Sequence changes in a three-dimensional model of a minibinder against an HPr family phosphocarrier protein

The target was an HPr family phosphocarrier protein from Planctomycetota bacterium, and the binder was a minibinder of 86 residues.

Target sequence: MDERTEAERSARIVNTEGLHARPCHDVVSVALEYECEFRVACRGTQVDGRGVMTLMTLGAANGDELVLWARGEGAEELVERVARLVEAGFEQSA

Starting design of the binder: NRKEKRRLFLKRLKENPEKFKKRFERAVKKVEKERGDEEFSKLAKLAGALIDLLIEFVKEGEEGSKVVEQIVDDVLDFMEDYGIDV

This is the structural model for those sequences.
């Protein structure tokens, strides 16, 4: 009955340094706009996506595929926004 | 009191970022000699990278955000877990 609040999206890392400190900050910045469970997986290991240091421990590198999963209000928007950050190589600010 | 610890952490970081980082590095080196293992070394590198990021935010005037508070908490948790005082 409540499956309407779950979403999943894959995205491939394209930036040279991968999921380092600044990219992890950017992901968490998006995630904290939502009241969602948010998980990020790479190579079969899944971590909490709302923690900067926990994301960094994932050690995701250039070329790795991330699986983004969320459950809660706005879950679809959350995973899509993070996927766009990843696919843009975290090169969004100016 | 975590809120107070965050404010003090950022205050000390802002006062002299270079000195703060050097104190952190010395404390890590001391702990590494006494009880360092592969996990400690990995977490210390991540915490150091987070301190570098925090220094960038302080220079940009962006140290008040919710994510910055979480980053400070992550570094503080690491420091407390391993008895590091900076």
């Amino acid at each position: 009955m409540d499956e309407r609040t779950e979403a999943e999206r894959s995205a491939r890392i394209v930036n040279t340094e991968g999921l380092h400190a600044r990219p992890c900050h950017d992901v968490v910045s998006v995630a904290l706009e939502y009241e969602c469970e948010f998980r990020v997986a790479c190579r079969g290991t899944q971590v909490d996506g709302r923690g900067v240091m926990t994301l960094m421990t994932l050690g995701a590198a250039n070329g790795d595929e991330l699986v983004l999963w969320a459950r809660g209000e706005g879950a679809e928007e959350l995973v899509e926004r993070v996927a766009r950050l990843v696919e843009a190589g975290f090169e969004q600010s100016a | 009191n975590r809120k107070e610890k965050r404010r003090l952490f950022l205050k000390r970081l802002k006062e002299n970022p270079e000195k703060f980082k050097k104190r952190f590095e010395r404390a890590v080196k001391k702990v590494e000699k006494e009880r360092g293992d592969e996990e400690f070394s990995k977490l210390a590198k991540l915490a150091g990278a987070l301190i570098d990021l925090l220094i960038e935010f302080v220079k940009e005037g962006e140290e008040g955000s919710k994510v910055v508070e979480q980053i400070v908490d992550d570094v503080l948790d690491f420091m407390e877990d391993y008895g590091i005082d900076v």

All structures and binding effects described here were computed, and none was measured in an experiment.

In trial 1 the template was the starting design. As a variant of it, L50->I + V67->M was predicted to be a much weaker binder of the target, so the template was kept. L50, in the binder's helix 3, had lain against M53 and M56 of the target, and V67, in helix 4, against H25, V28 and S29. The model could not place the altered binder reliably, so its new contacts cannot be described. Both mutations kept a nonpolar side chain but changed its shape, which may have disturbed the packing; the two effects cannot be separated.

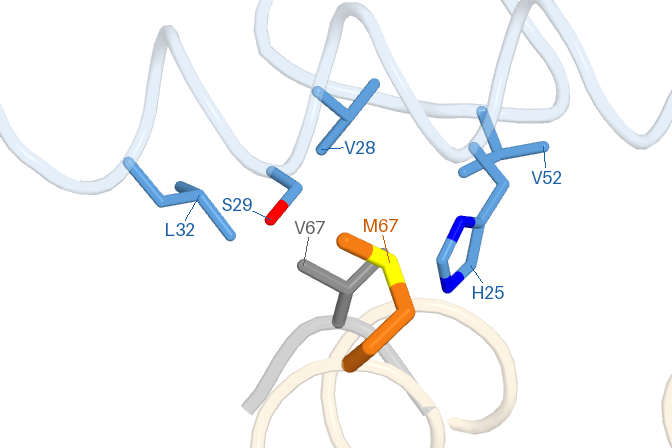
Close-up of V67->M, with the old side chain in gray, the new one in orange and the target's H25, V28, S29, L32 and V52 in blue. Dashes in these pictures mark polar contacts in a single prediction; the description keeps to bonds found in a majority of the models.

Trial 2 again started from the original design. As a result of E56->R + V67->I, predicted affinity decreased greatly, and the template stood. E56, in helix 3 of the binder, had formed a salt bridge with the target's R22. Arginine in its place would set two positive charges near each other, a likely source of repulsion. V67->I added bulk where valine had met H25, V28 and S29. Here too the model gave no dependable placement, and neither mutation can be blamed alone.

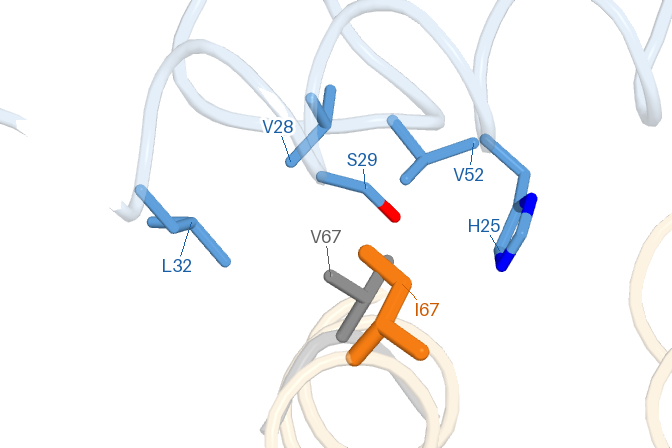
Close-up of V67->I, drawn with the target's H25, V28, S29, L32 and V52.

Trial 3 tested two positions in helix 4. Following V68->N + D74->E, the complex with the target was predicted to be more stable, a plain gain, and both mutations were carried into the template. D74 had hydrogen-bonded to the backbone of the target's M53 and touched its side chain. E74 hydrogen-bonded to the backbone of both V52 and M53 and lay against G51 and V52. N68 made only a slight contact with H25, where V68 had made none that lasted, while Q70 lost its hydrogen bond to the backbone of V52. The longer acidic side chain of glutamate probably reached more of this segment, although the trial did not isolate it from V68->N.

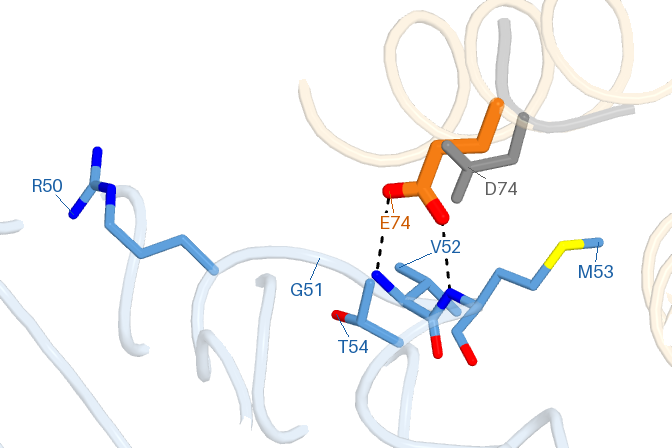
Close-up of D74->E, drawn with the target's R50, G51, V52, M53 and T54.

In trial 4, our model estimated that L53->S + N68->Y strongly diminished binding, and the template was unchanged. L53, in helix 3, had packed against A21, R22 and H25 of the target. S53 kept only a hydrogen bond to H25, and the neighboring F57 lost its contacts with R22 and H25. Y68 held no lasting contact with the target, so the larger aromatic ring gained nothing visible. A small polar serine probably could not replace the nonpolar surface of leucine, but the share of each mutation remains unknown.

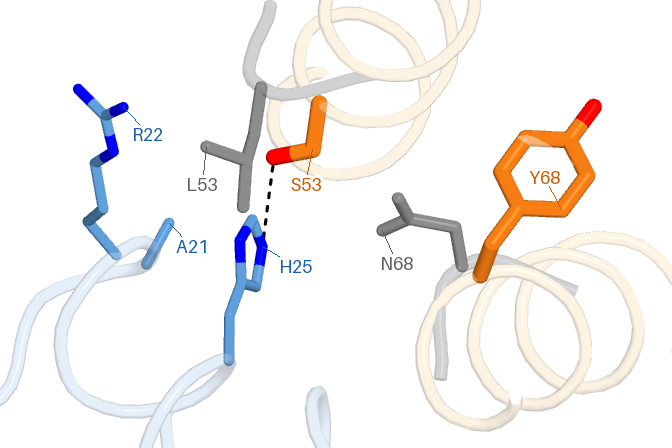
Close-up of L53->S and N68->Y, drawn with the target's A21, R22 and H25.

In trial 5, L46->A + E74->M was predicted to weaken binding greatly, and neither mutation was kept. L46, in helix 3, had packed on M53, M56 and T57; the shorter A46 no longer reached T57. M74 still touched G51 and V52, and now M53, but it had no carboxylate with which to hydrogen-bond to the backbone of V52 and M53. Q70 regained its hydrogen bond to the backbone of V52, while I71 lost H25. The smaller side chain at 46 and the missing polar group at 74 may both have contributed.

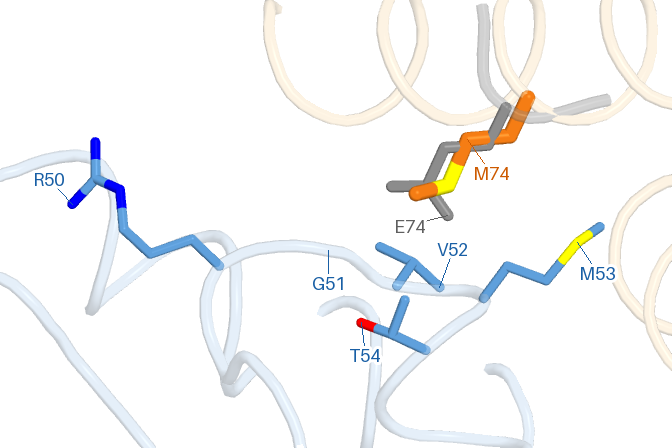
Close-up of E74->M, drawn with the target's R50, G51, V52, M53 and T54.

In trial 6, the E18->K + Q70->K variant looked like neither a better nor a worse binder than the template in the predictions, and the template was retained. Residue 18, in helix 2, had no steady contact with the target before or after. In helix 4, K70 kept the hydrogen bond that Q70 had made to the backbone of R50, and it also packed against L32. Keeping that polar contact may explain why so little changed, with the added contact to L32 bringing no visible benefit.

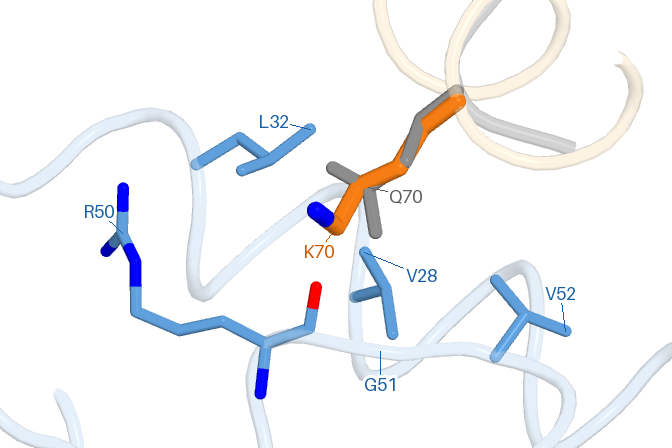
Close-up of Q70->K, drawn with the target's V28, L32, R50, G51 and V52.

Trial 7 returned to position 53. As a variant of the template, L53->M + K66->L was predicted to be a much weaker binder of the target, and it was not carried forward. M53 of the binder still packed on A21, R22 and H25 of the target, as L53 had done. L66, in helix 4, made the same slight contact with L32 as K66, and the binder's L43 even gained a contact with the target's M53. The listed contacts therefore do not explain the large predicted loss.

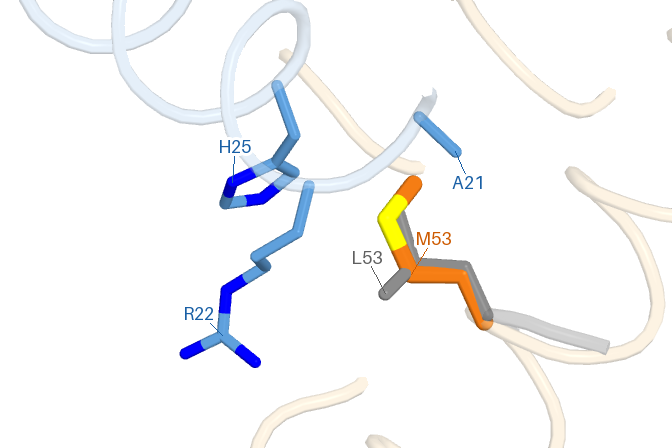
Close-up of L53->M in the binder, drawn with the target's A21, R22 and H25.

Trial 8 changed one residue in each of helices 3 and 4. As a result of F57->I + I71->L, predicted affinity held, and the template stayed as it was. F57 had packed on R22 and H25, whereas the smaller I57 only grazed H25. L71 kept the contact of I71 with V52 but lost the one with H25. N68 gained a hydrogen bond to H25, which may have offset part of these losses.

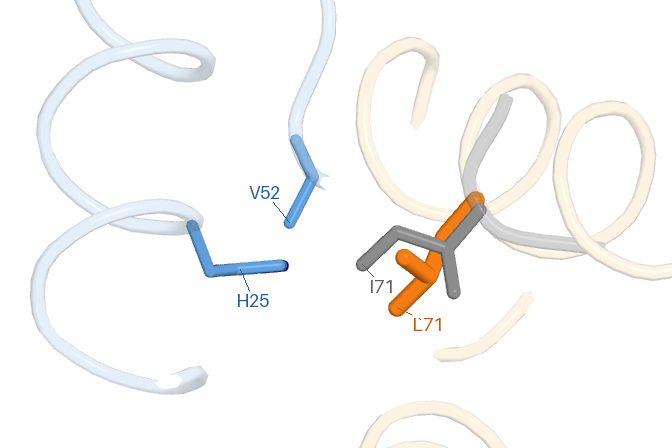
Close-up of I71->L, drawn with the target's H25 and V52.

Trial 9 removed the side chain at position 74. Following K66->T + E74->G, the complex with the target was predicted to be less stable, a plain loss, and the template remained in place. T66 touched L32 as slightly as K66 had. G74, with no side chain to offer, lost the hydrogen bonds to the backbone of V52 and M53 and kept only a faint contact with M53. Q70 gained a hydrogen bond to the backbone of V52, and I71 lost H25. The loss of the acidic group is a reasonable explanation, though K66->T was not tested apart from it.

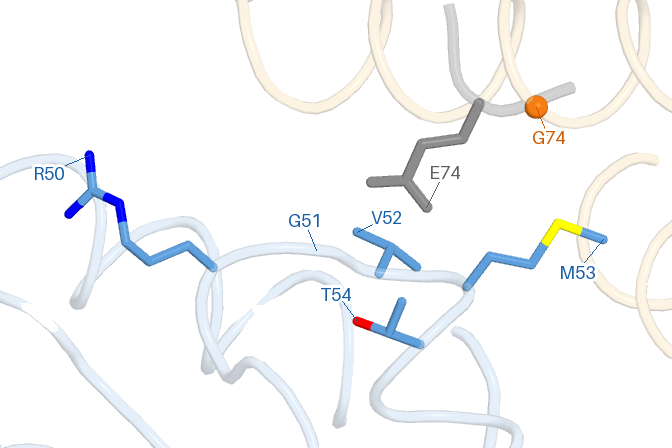
Close-up of E74->G, drawn with the target's R50, G51, V52, M53 and T54.

In trial 10, our model estimated that K42->L + L46->I boosted binding, a plain gain, and both mutations entered the template. Both residues lie in helix 3. K42 had only brushed T57, and L42 had no steady contact with the target. I46 packed on M53, M56 and T57, exactly as L46 had. Around them, L43 gained M53, L50 gained V52, and E74 added packing on M53. The benefit may thus have come from a better overall fit, but the pair was tested only together.

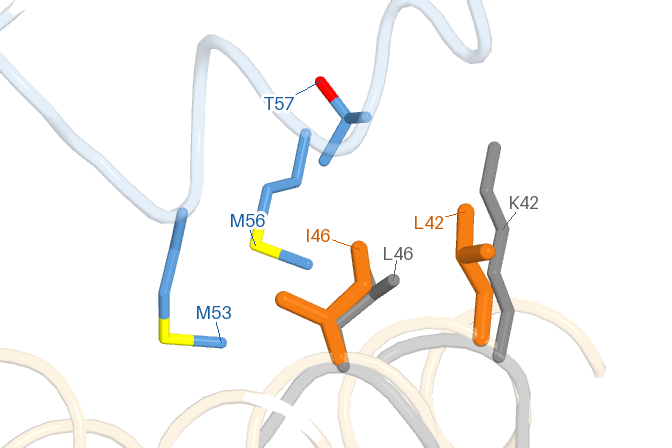
Close-up of L46->I and K42->L, drawn with the target's M53, M56 and T57.

In trial 11, made on this new template, L43->Y + F57->L was predicted to have no effect on binding, and the template was kept. Y43, in helix 3, packed on T57 as well as on the M53 that L43 had touched. L57 was left with slight contacts to R22 and H25, where F57 had packed on both. E60 of the binder gained a salt bridge with R22, while F78 lost M53. These gains and losses may have balanced.

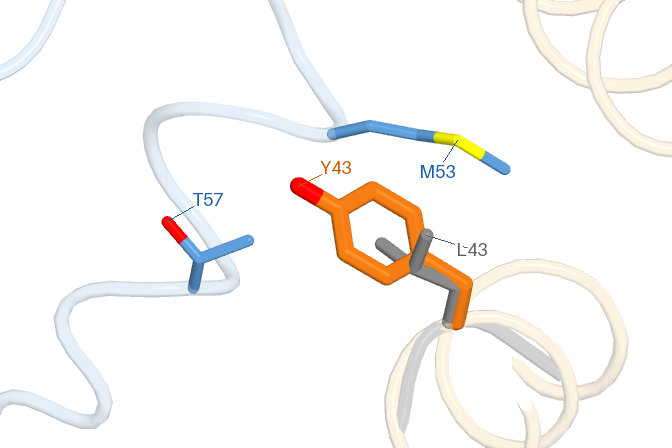
Close-up of L43->Y, drawn with the target's M53 and T57.

Trial 12 brought aspartate back to position 74. The N1->S + E74->D variant looked like a worse binder than the template in the predictions, by a plain margin, and was dropped. Residue 1, in a loop, had no steady contact with the target in either form. D74 packed only on M53, whereas E74 had also met G51 and V52 and hydrogen-bonded to the backbone of V52 and M53. Q70 gained a hydrogen bond to the backbone of V52, but L43 lost M53, and L50 lost V52 and M53. The shorter acid probably reached less of the target here.

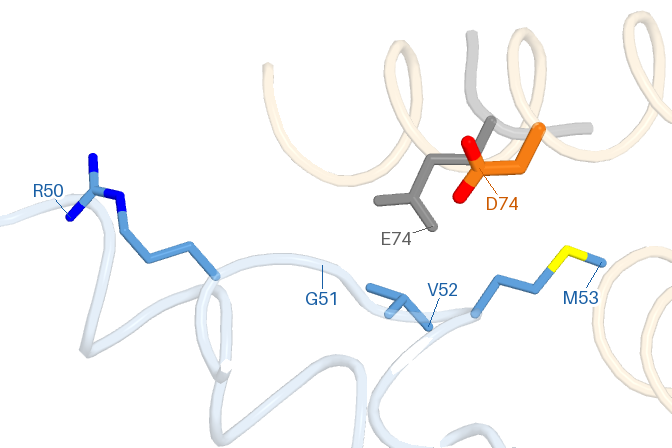
Close-up of E74->D, drawn with the target's R50, G51, V52 and M53.

Trial 13 combined the same change at 74 with one at 67. As a variant of the template, V67->Q + E74->D was predicted to be a much weaker binder of the target, and the template stood. Q67 packed on H25 and S29 and formed a hydrogen bond to H25 through its own backbone, but it lost V28. This time D74 kept its hydrogen bonds to the backbone of V52 and M53 and its packing on both, losing only G51. Placing a polar side chain where valine had met V28 is a likely part of the cost.

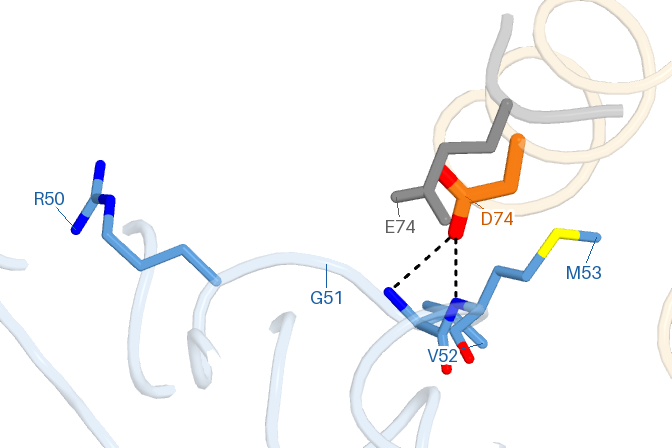
Close-up of E74->D as modelled in trial 13, drawn with the target's R50, G51, V52 and M53.

Trial 14 altered two leucines of helix 3. As a result of L50->N + L53->I, predicted affinity decreased greatly, and the template was unchanged. L50 had packed on A21, V52, M53 and M56; the polar N50 made only slight contacts with the last three. I53 kept A21 but lost R22 and H25. A47 gained M53, while L43 lost M53, F57 lost R22 and V67 lost S29. Asparagine is poorly suited to a nonpolar surface, which probably contributed, but L53->I may have done so as well.

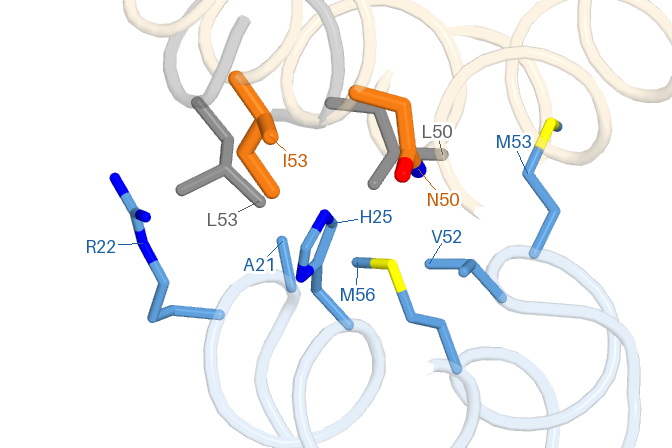
Close-up of L50->N and L53->I, drawn with the target's A21, R22, H25, V52, M53 and M56.

Trial 15 tested a subtler change at position 50. Following L50->I + F78->Y, the complex with the target was predicted to be much less stable, and the template was retained. I50 still packed on V52, M53 and M56 but lost A21. Y78, in helix 4, kept the contact of F78 with M53, although it brought a polar hydroxyl group. The one lost contact seems small beside the size of the predicted drop, so the cause remains uncertain.

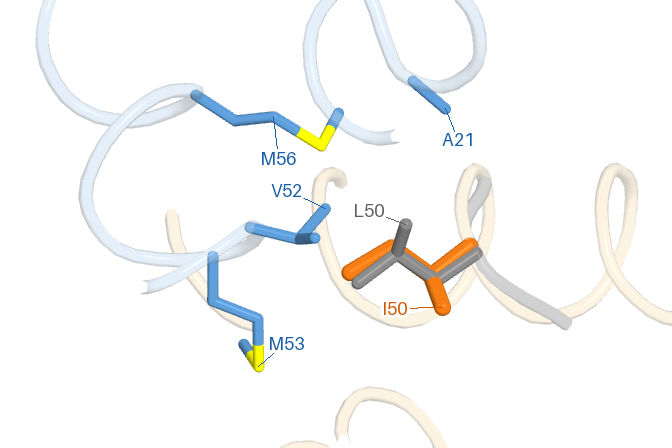
Close-up of L50->I, drawn with the target's A21, V52, M53 and M56.

In trial 16, our model estimated that A47->M + V67->L strongly diminished binding, and neither mutation was kept. M47, in helix 3, packed on the target's M53, which A47 had only brushed. L67 held the same contacts as V67, with H25, V28 and S29, and E56 gained a salt bridge with R22. However, L43 and I46 both lost M53, and L50 lost V52. The larger side chains may have pushed their neighbors out of place, but which one did so cannot be told.

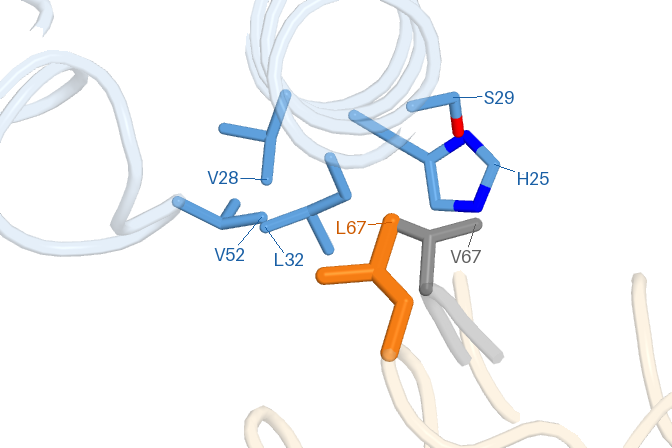
Close-up of V67->L, drawn with the target's H25, V28, S29, L32 and V52.

The best design was therefore the template set in trial 10, which carried V68->N, D74->E, K42->L and L46->I. It was predicted to bind far better than the starting design.

Final design of the binder: NRKEKRRLFLKRLKENPEKFKKRFERAVKKVEKERGDEEFSLLAKIAGALIDLLIEFVKEGEEGSKVNEQIVDEVLDFMEDYGIDV

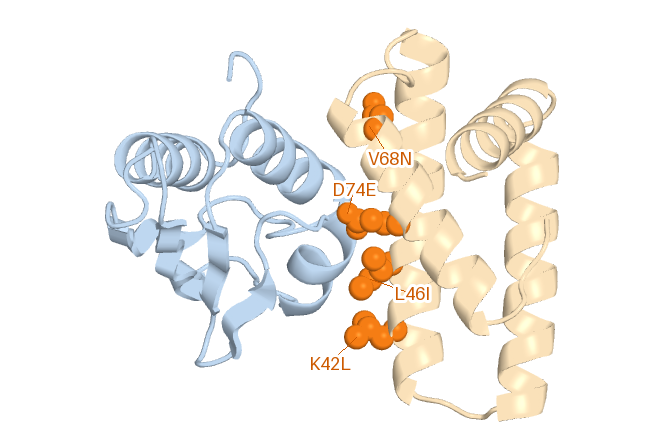
The whole final complex, with the target in pale blue, the binder in pale orange and the side chains that differ from the start as orange spheres.

Taken together, the predictions favor a binder that offers this target a nonpolar face from helix 3 and a mixed one from helix 4. On helix 3, leucine is favored at 50, against A21, V52, M53 and M56, and at 53, against A21, R22 and H25. Every replacement tried at these two positions accompanied a large predicted loss, even when most contacts survived, but always alongside a second mutation. Position 46 should carry a nonpolar side chain large enough to cover M53, M56 and T57; isoleucine was part of a gain and alanine part of a loss. Positions 43 and 57 appear more tolerant, since tyrosine at 43 and isoleucine or leucine at 57 came with no predicted change.

On helix 4, valine is favored at 67, beside H25, V28 and S29, as methionine, isoleucine, leucine and glutamine all appeared in much weaker variants. Position 74 calls for an acidic side chain long enough to hydrogen-bond to the backbone of V52 and M53. Glutamate was favored there over aspartate, glycine and methionine, although each comparison included another change. At 70, glutamine or lysine can keep the hydrogen bond to the backbone of R50, and at 71 isoleucine or leucine seems acceptable. The predictions advise against polar side chains at 50, 53 and 67, against a positive charge facing R22, and against assuming that a similar nonpolar residue will fit equally well. Because the mutations were tested in pairs, these preferences are best checked one at a time.